# Shaping an antibody against L-dopachrome isomerase

Our target was L-dopachrome isomerase from Salinivirgaceae, possibly a single domain of it: MPYFKISMNKLLSGEQKHRALKSMHQLVVEALKKPDRFVMTSIADSQAMHFGLSDDPVAFVEFKSIGLPDTKALSAAICDLIMKEFDIEPDRVYIEFVDEPRNMFGHNRTTFEK

We began with this antibody Fv: VH: QVQLVQSGAEVKKPGSSVKVSCKASGGTSGSNLISWVRQAPGQGLEWMGWIMLFTGDTNYAQKFQGRVIITADESSNTAYMELNSLKSEDTAVYYCAKKVRIKVLIGGKETSISILIWGQGTMVTVSS VL: DIVLTQTPLSLPVSLGDQASISCRSSQSLVLSNGTTYFHWYLQKPGQSPKLLIYKVSNRLSGVPDRFSGSGSGTDFTLKISRVEAEDLGVYFCSQRDITYRYTFGAGTKLELK

Predicted complex (target, then binder):
């Protein structure tokens, strides 16, 4: 159910992407306690982006899940990951958190509604 | 240009408190992080903590936890550092330093880096 | 906390000498992004610290090319190929982590013999 995507204007190597995707996965599992098999991570690098009329390094994060506790702590952890992995400063990171109802999250021709 | 102007020198007695101000002017940096660093006479630099001016969030060095209080007035772009229960070993020059982003060339490519711009320092003397 | 150990603490020189200052970290400073937030500052008497070298080896604009920084992991070096009078003062190494907590070396005083 979790989907964690980072979009940025920096160009990354394949190795940087693979390492970062693993770190992102680990962050989701530790924060949300979701099974590995339902965690999806994504990186979109080299995007045309401005923030405050500046093309300095910038990132936009989509963090979607069924159940989203403590978004302040998640914001800090995501910013720490982004600084560590991409050298993008927290004041140039926006995060959109979305707490989805089960019926609004589709998978395998159905939803997670029970 | 970012400039940091600090309050004037102070002479204090042991057991009292001091509050040093740091007014930032100029620049359009997105970061509002201001650190406080002290330097005892003839000694090295010692990081005390920082504040995010926009949010008021703080982070303190373990040595100063419980004795230092860093605050901000966002409307005047001013940070404050208050050190309580002063002792003679607290005699030092106290600096504020602001994180600013500058553009540099690395391999012919324009790149942004973050550096510290320092205030002029404030001498605090704790007389026994 | 990370500890930076500078050697020597005092470095007497004659003008024109080569100077070499060492800084050793208690743990590796290399991040997964390949970056090391390790910097060198010069503090002249009565002045605040001024940045010379950022991210190990990069000279700030206006810093003469006689200054060079090198190193990786835990061991870092600042070299001055030919010392001039304006280079005298105290040199500090510094590092910061991803949360902007800073550590400084004790300083190396570059002074005339």
């Amino acid at each position: 159910m979790p989907y964690f995507k980072i979009s940025m204007n920096k160009l990354l190597s394949g190795e940087q992407k693979h390492r970062a995707l693993k770190s992102m996965h680990q962050l989701v599992v530790e924060a949300l306690k979701k099974p590995d098999r339902f965690v999806m991570t994504s990186i979109a690098d080299s995007q045309a982006m401005h923030f405050g009329l500046s093309d300095d390094p910038v990132a936009f994060v989509e963090f979607k899940s069924i159940g989203l506790p403590d978004t302040k702590a998640l914001s800090a952890a995501i910013c720490d990951l982004i600084m560590k992995e991409f050298d993008i400063e927290p004041d140039r990171v926006y995060i959109e958190f979305v707490d989805e109802p089960r019926n609004m999250f589709g998978h395998n021709r159905t939803t997670f509604e029970k | 240009q970012v400039q940091l102007v600090q309050s004037g020198a102070e002479v204090k007695k042991p057991g009292s408190s001091v509050k040093v101000s740091c007014k930032a002017s100029g620049g359009t940096s997105g970061s509002n992080l201001i650190s406080w660093v002290r330097q005892a006479p003839g000694q090295g630099l010692e990081w005390m903590g920082w504040i995010m001016l926009f949010t008021g969030d703080t982070n303190y060095a373990q040595k100063f936890q419980g004795r230092v209080i860093i605050t901000a007035d966002e409307s005047s772009n001013t940070a404050y550092m208050e050190l309580n229960s002063l002792k003679s070993e607290d005699t030092a020059v106290y600096y504020c330093a602001k994180k600013v982003r500058i553009k540099v060339l690395i391999g012919g490519k324009e790149t942004s880096i973050s550096i510290l711009i320092w205030g002029q320092g404030t001498m605090v003397t704790v007389s026994s | 906390d990370i500890v930076l150990t500078q050697t020597p603490l005092s470095l007497p020189v004659s003008l024109g000498d080569q100077a070499s200052i060492s800084c050793r970290s208690s743990q590796s400073l290399v991040l997964s992004n390949g970056t090391t937030y390790f910097h060198w500052y010069l503090q002249k008497p009565g002045q605040s610290p001024k940045l010379l070298i950022y991210k190990v080896s990069n000279r700030l604009s206006g810093v003469p090319d006689r200054f060079s920084g090198s190193g990786s992991g835990t061991d870092f070096t600042l070299k001055i190929s030919r010392v001039e009078a304006e280079d005298l003062g105290v040199y500090f190494c510094s590092q910061r982590d991803i949360t902007y907590r800073y550590t400084f070396g004790a300083g190396t005083k570059l002074e005339l013999k």

Heavy-chain residues carry the prefix H:, light-chain residues L:, and target residues none, with sequential numbering along each chain. Every structure and binding effect here is a model's presumably reasonable guess, and none was measured.

The site combined a helical stretch, including Asp80, Met83, Lys84 and Glu85, with acidic loop residues: Asp56, Asp87, Glu89 and Asp91. CDR-H3 offered H:Lys99, H:Arg101 and H:Lys103 to the loops, while CDR-L1 and CDR-L3 lay against the helix and L:Lys55 paired with Asp87. This design was our first lead.

## Trial 1

We began with L:Ser32 to Asn and L:Tyr100 to Thr, a pair predicted to be neutral, so the lead stayed. In CDR-L1, asparagine kept serine's hydrogen bonds to Arg19 and Glu85 and added packing. In CDR-L3, threonine lost tyrosine's contact with Met83 and hydrogen bond to Glu89. Meanwhile, L:Arg96 replaced H:Arg101 as a partner of Glu89. Gains and losses may have cancelled.

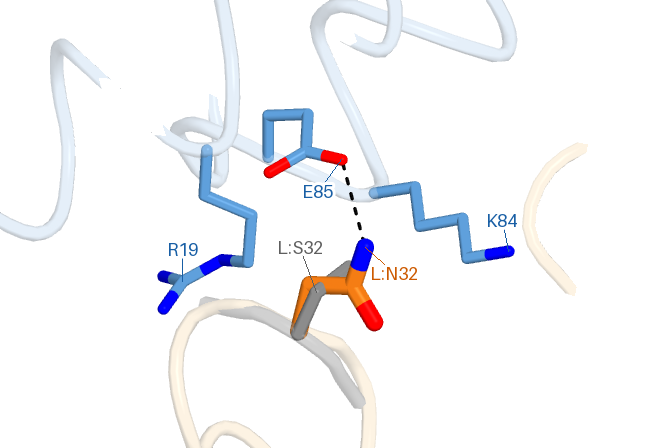
L:Ser32 to Asn beside Arg19, Lys84 and Glu85, with the old side chain gray, the new one orange and target residues blue. In every panel, a dashed line is a polar contact in that particular model; the text follows the consensus of the predictions, so the two can differ.

## Trial 2

H:Gly30 to Arg, together with L:Tyr100 to Val, was predicted to diminish binding and was dropped. The CDR-H1 glycine had only grazed Asp91, while the tyrosine had reached Met83 and Glu89. The variant could not be placed reliably on the target, so we had no new contacts to explain the result.

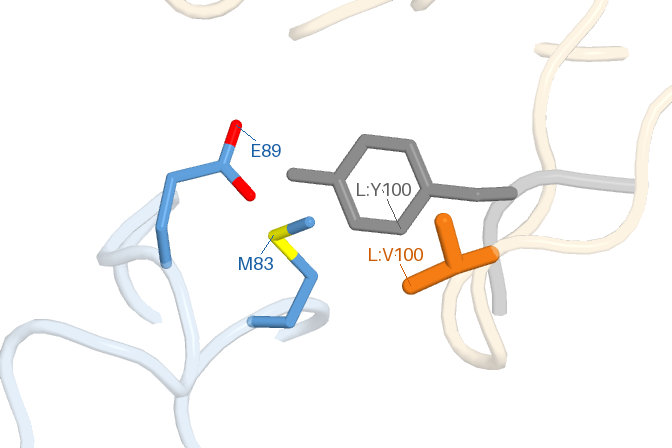
L:Tyr100 to Val, with Met83 and Glu89.

## Trial 3

For H:Arg101 to His with L:Tyr100 to Asn, the predicted effect was negative, and the lead was unchanged. The arginine had formed salt bridges with Glu89 and Asp91 and rested against Arg92. Histidine is shorter and mostly uncharged, plausibly a poor substitute here, but the variant's placement was uncertain and either mutation could have contributed.

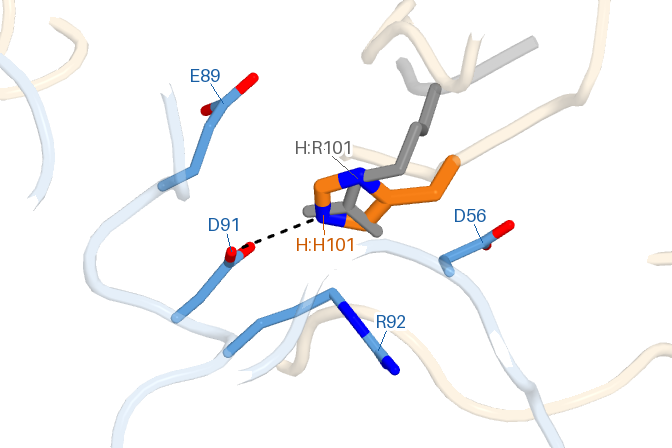
H:Arg101 to His, with Asp56, Glu89, Asp91 and Arg92.

## Trial 4

L:Thr99 to Lys and L:Tyr100 to Gly were predicted to boost binding, and both entered the lead. Threonine had hardly reached Asp80, whereas the long, positive lysine formed a salt bridge with it. Glycine gave up the tyrosine's contacts, and L:Arg96 again took over from H:Arg101 at Glu89. The new charge pair was a likely contributor, though never tested alone.

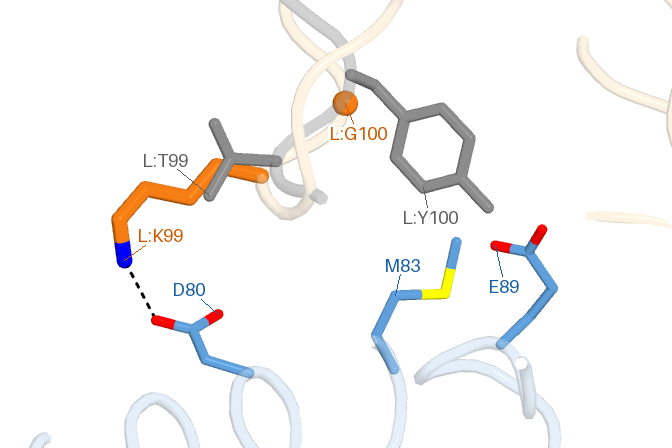
L:Tyr100 to Gly and L:Thr99 to Lys, with Asp80, Met83 and Glu89.

## Trial 5

In CDR-H3 we tried H:Ser112 to Asp and H:Ser114 to Ala. The pair was predicted to be deleterious and was set aside. Where serine had nestled against Asp56, aspartate brought like charges together. Alanine, lacking a hydroxyl, lost the hydrogen bond to Glu89, and the bond from L:Ser32 to Glu85 also disappeared. Both mutations seemed ill suited to an acidic surface.

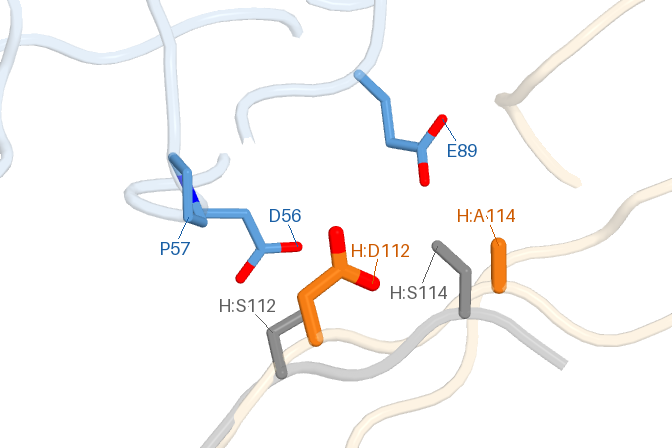
H:Ser112 to Asp and H:Ser114 to Ala, with Asp56, Pro57 and Glu89.

## Trial 6

Combining H:Asn32 to Asp with H:Lys99 to Arg made little predicted difference, so we kept the current lead. Old and new side chains at H:32 merely brushed Asp91. Arginine preserved lysine's salt bridge to Glu89, suggesting that either positive side chain could serve.

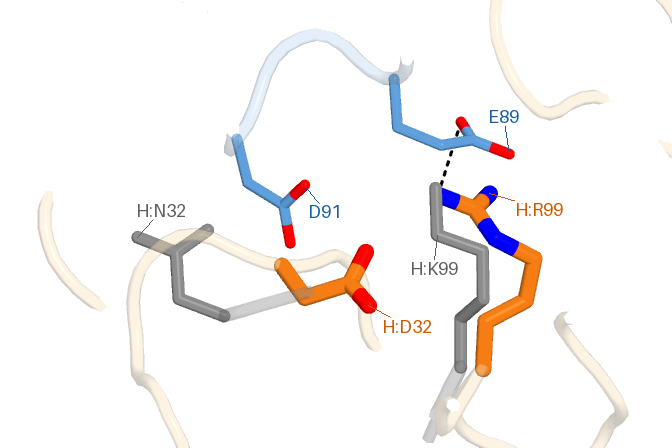
H:Lys99 to Arg and H:Asn32 to Asp, with Glu89 and Asp91.

## Trial 7

H:Phe54 to Leu and H:Lys103 to Arg were predicted to be neutral and were not retained. Neither side chain at H:54, in CDR-H2, consistently met the target. At H:103, arginine paired with Asp55 and Asp56 just as lysine had, so the charge pairing survived.

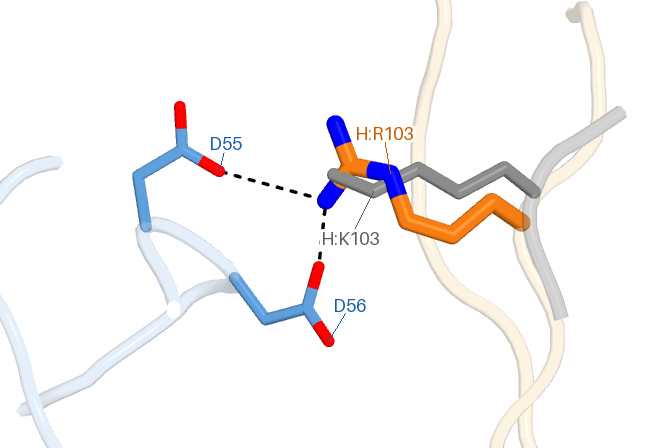
H:Lys103 to Arg, with Asp55 and Asp56.

## Trial 8

With H:Asp57 to Arg and L:Ser32 to Asn, predicted binding stayed about level, and the lead stood. The CDR-H2 aspartate's salt bridge to Lys72 was lost, with arginine barely approaching that residue. Asparagine kept the bonds to Arg19 and Glu85 and traded a hydrogen bond to Lys84's backbone for more packing. Perhaps that compensated, or perhaps the salt bridge mattered little.

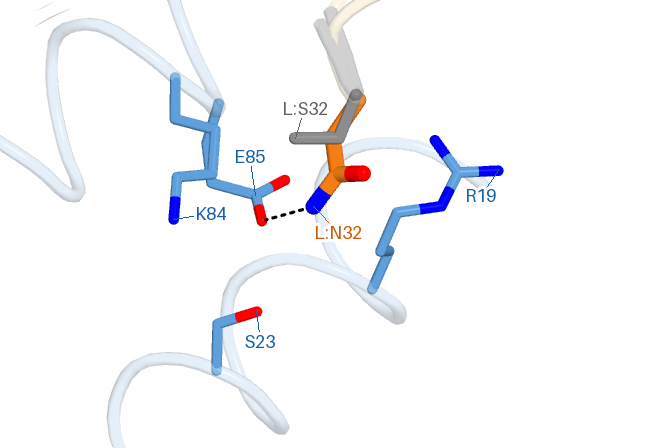
L:Ser32 to Asn, with Arg19, Ser23, Lys84 and Glu85.

## Trial 9

Next came H:Ser112 to Gly and L:Arg96 to Lys, whose predicted effect was negative. We kept neither. Glycine exchanged serine's packing against Asp56 for a backbone hydrogen bond, and lysine maintained the salt bridge to Glu89. These contacts did not explain the decline, though a floppier loop or the loss of arginine's broad, bonding tip might have.

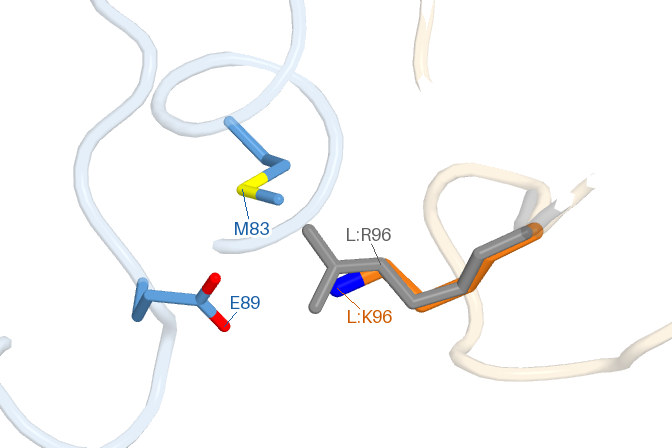
L:Arg96 to Lys, with Met83 and Glu89.

## Trial 10

H:Ser114 to Trp with L:Tyr37 to Phe was predicted to diminish binding and went no further. Serine had hydrogen-bonded to Glu89, while the CDR-L1 tyrosine had bonded to Asp87 and leaned against it and Met83. The model found no dependable arrangement for the variant. Removing both hydroxyls was one possible cause, and tryptophan's bulk another.

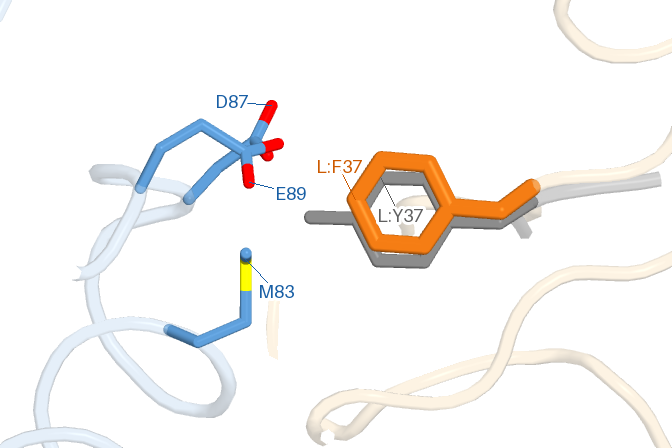
L:Tyr37 to Phe, with Met83, Asp87 and Glu89.

## Trial 11

The pairing of L:Leu31 to Tyr and L:Ile98 to Val was predicted to be beneficial, and it became the current lead. Tyrosine lay against Lys84, which leucine had only skimmed; aromatic rings suit lysine's long hydrocarbon stem. Valine kept isoleucine's contacts with Asp80 and Met83 and also met Lys84. L:Asn33 gained contact with Phe86, and L:Lys99 settled against Asp80, suggesting a snugger fit along the helix.

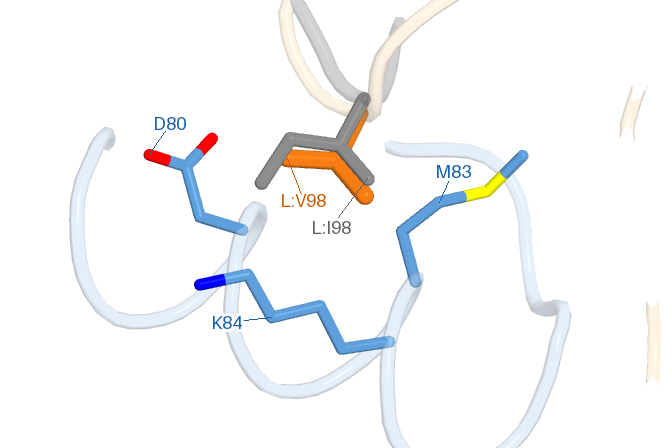
L:Ile98 to Val, with Asp80, Met83 and Lys84.

## Trial 12

H:Lys99 to Leu and L:Tyr31 to Leu were predicted to be strongly deleterious, and both were discarded. The mutations removed the charge that paired with Glu89 and the ring beside Lys84, and no trustworthy complex emerged. Earlier leads had managed with leucine at L:31, so suspicion fell mainly on the lost charge, without proof.

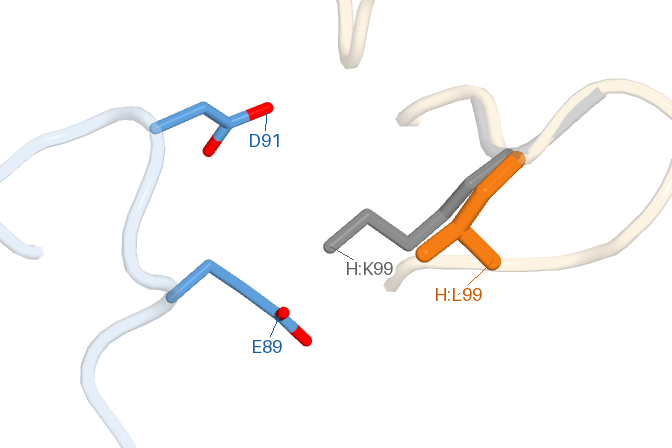
H:Lys99 to Leu near Glu89 and Asp91, with the variant superimposed on the earlier design's pose.

## Trial 13

For L:Tyr37 to Glu with L:Arg96 to Thr, the predicted effect was sharply negative, leaving the lead in place. Tyrosine had engaged Met83 and Asp87, and arginine had paired with Glu89. The variant's position was unreliable, but adding a negative charge while removing a positive one would be expected to fare badly beside these acids.

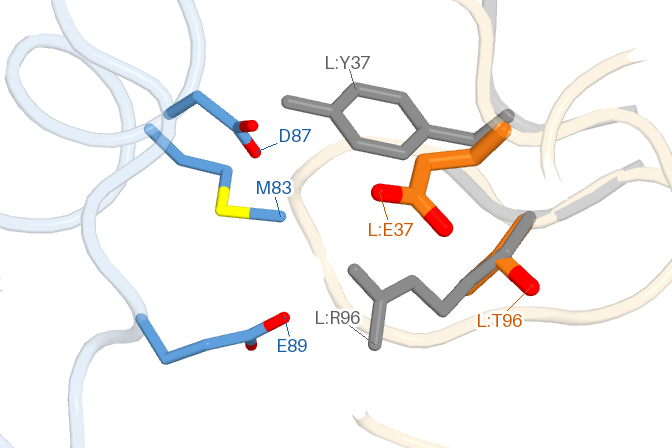
L:Tyr37 to Glu and L:Arg96 to Thr near Met83, Asp87 and Glu89, with the variant superimposed on the earlier design's pose.

## Trial 14

Together, H:Met52 to Ile, H:Ser114 to Thr and L:Asn33 to Ser were predicted to boost binding, and all were carried forward. H:52 had no lasting target contact before or after. Threonine kept the hydrogen bond to Glu89 and added packing, presumably through its methyl group.

At L:33, serine shed asparagine's side-chain bonds to the backbone of Met83 and Lys84, but kept its own backbone bond to Lys84 and contact with Glu85 and Phe86. L:Ser32 gained a backbone-to-backbone bond with Lys84, and L:Thr35 engaged Asp87. The smaller residue may have let CDR-L1 settle, although credit could not be divided.

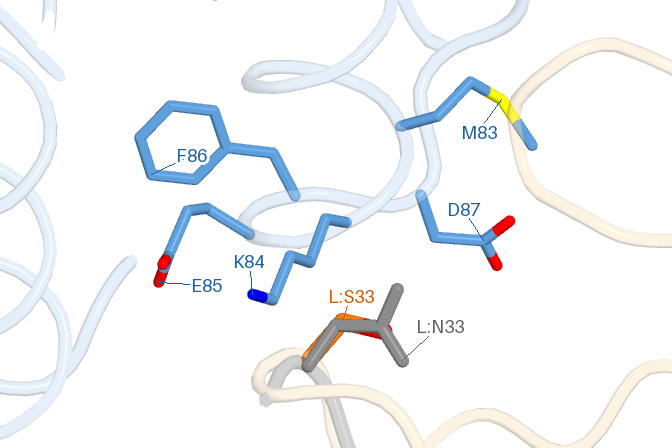
L:Asn33 to Ser, with Met83, Lys84, Glu85, Phe86 and Asp87.

## Trial 15

H:Leu53 to Ser with H:Lys103 to Arg had essentially no predicted effect, and we stayed with the current lead. H:53 remained out of regular contact with the target. Arginine reached Asp55 as well as lysine's partner, Asp56, yet again brought no evident advantage.

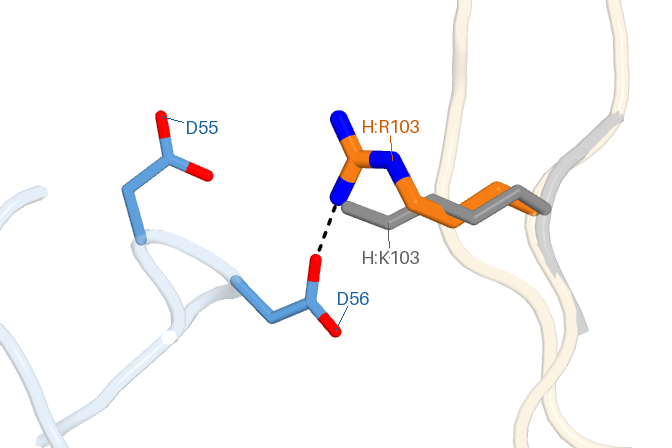
H:Lys103 to Arg, with Asp55 and Asp56.

## Trial 16

We then tried L:Val30 to Leu and L:Gly100 to Tyr. The predicted effect was positive, and both joined the lead. Neither residue at L:30 held the target. Where glycine had made no stable contact, the restored tyrosine lay against Met83 and Glu89 and hydrogen-bonded to the latter. H:Arg101 also lost its close like-charge approach to Arg92. These changes apparently outweighed the loss of H:Ser112's packing against Asp56 and L:Thr35's bond to Asp87.

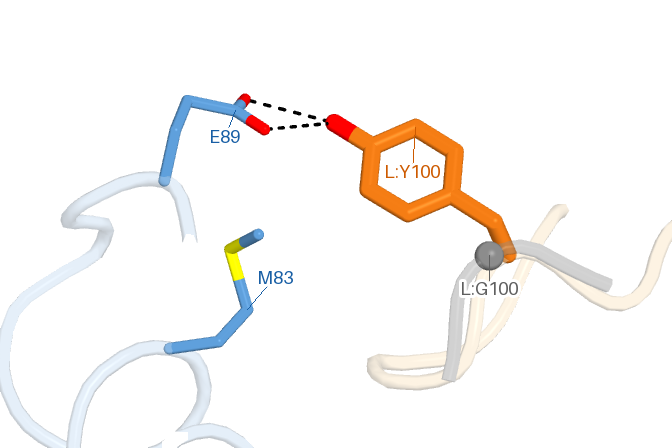
L:Gly100 to Tyr, with Met83 and Glu89.

## Trial 17

L:Arg96 to Ile and L:Tyr100 to His were predicted to be deleterious and were not adopted. Neither replacement engaged the target consistently, so Glu89 lost a salt bridge and a hydrogen bond, and Met83 lost the neighboring ring. New bonds from L:Thr35 to Asp87 and L:Tyr37 to Met83's backbone seemingly could not compensate.

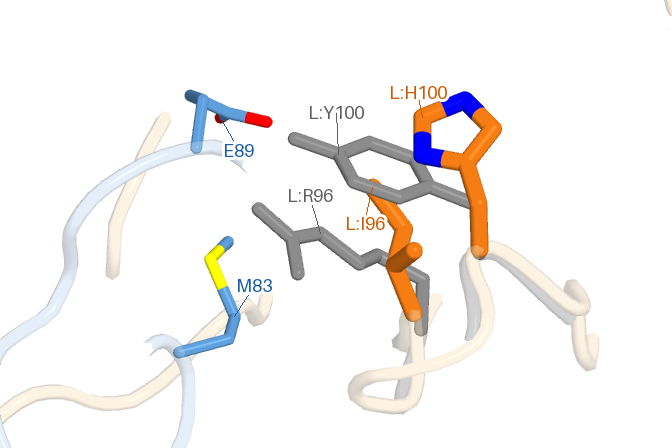
L:Tyr100 to His and L:Arg96 to Ile, with Met83 and Glu89.

## What this target wanted from a binder

The best design came from trial 16, with a confidently modelled interface and predicted binding far better than at the start: VH: QVQLVQSGAEVKKPGSSVKVSCKASGGTSGSNLISWVRQAPGQGLEWMGWIILFTGDTNYAQKFQGRVIITADESSNTAYMELNSLKSEDTAVYYCAKKVRIKVLIGGKETSITILIWGQGTMVTVSS VL: DIVLTQTPLSLPVSLGDQASISCRSSQSLLYSSGTTYFHWYLQKPGQSPKLLIYKVSNRLSGVPDRFSGSGSGTDFTLKISRVEAEDLGVYFCSQRDVKYRYTFGAGTKLELK

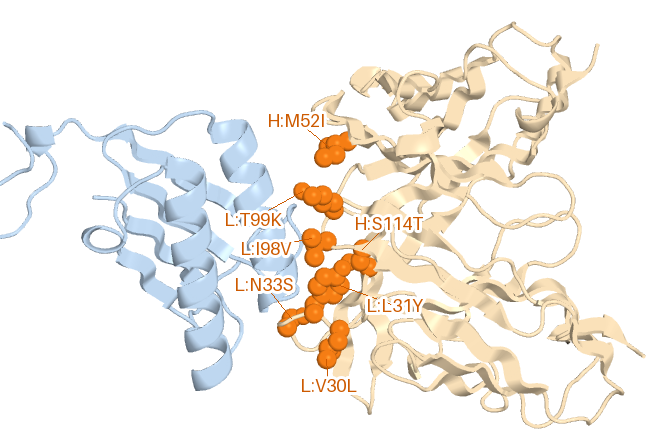
The whole final complex, with the target pale blue, the binder pale orange and side chains that differ from the start as orange spheres.

It carried H:Ile52, H:Thr114, L:Leu30, L:Tyr31, L:Ser33, L:Val98 and L:Lys99, with L:Tyr100 restored. Because mutations always came in groups, the preference at any single position remained an inference.

The predictions favored positive side chains facing the acids: H:Lys99 and L:Arg96 at Glu89, H:Arg101 at Asp91, H:Lys103 at Asp56, L:Lys55 at Asp87 and L:Lys99 at Asp80. Lysine and arginine appeared interchangeable at H:99 and H:103, while every variant replacing L:Arg96 did worse, even with lysine.

They also favored hydroxyls beside those acids, from H:Ser112, H:Thr114 and L:Tyr37. Along the helix, they favored close packing by L:Tyr31 and L:Val98, with serines at L:32 and L:33 meeting Lys84's backbone, though asparagine was tolerated at L:32. L:Tyr100 usefully spanned Met83 and Glu89, but some designs did well without it.

The predictions argued against acidic residues at H:112 or L:37, against losing the hydroxyl at H:114 or L:37, and against stripping positive charge from around Glu89 and Asp91.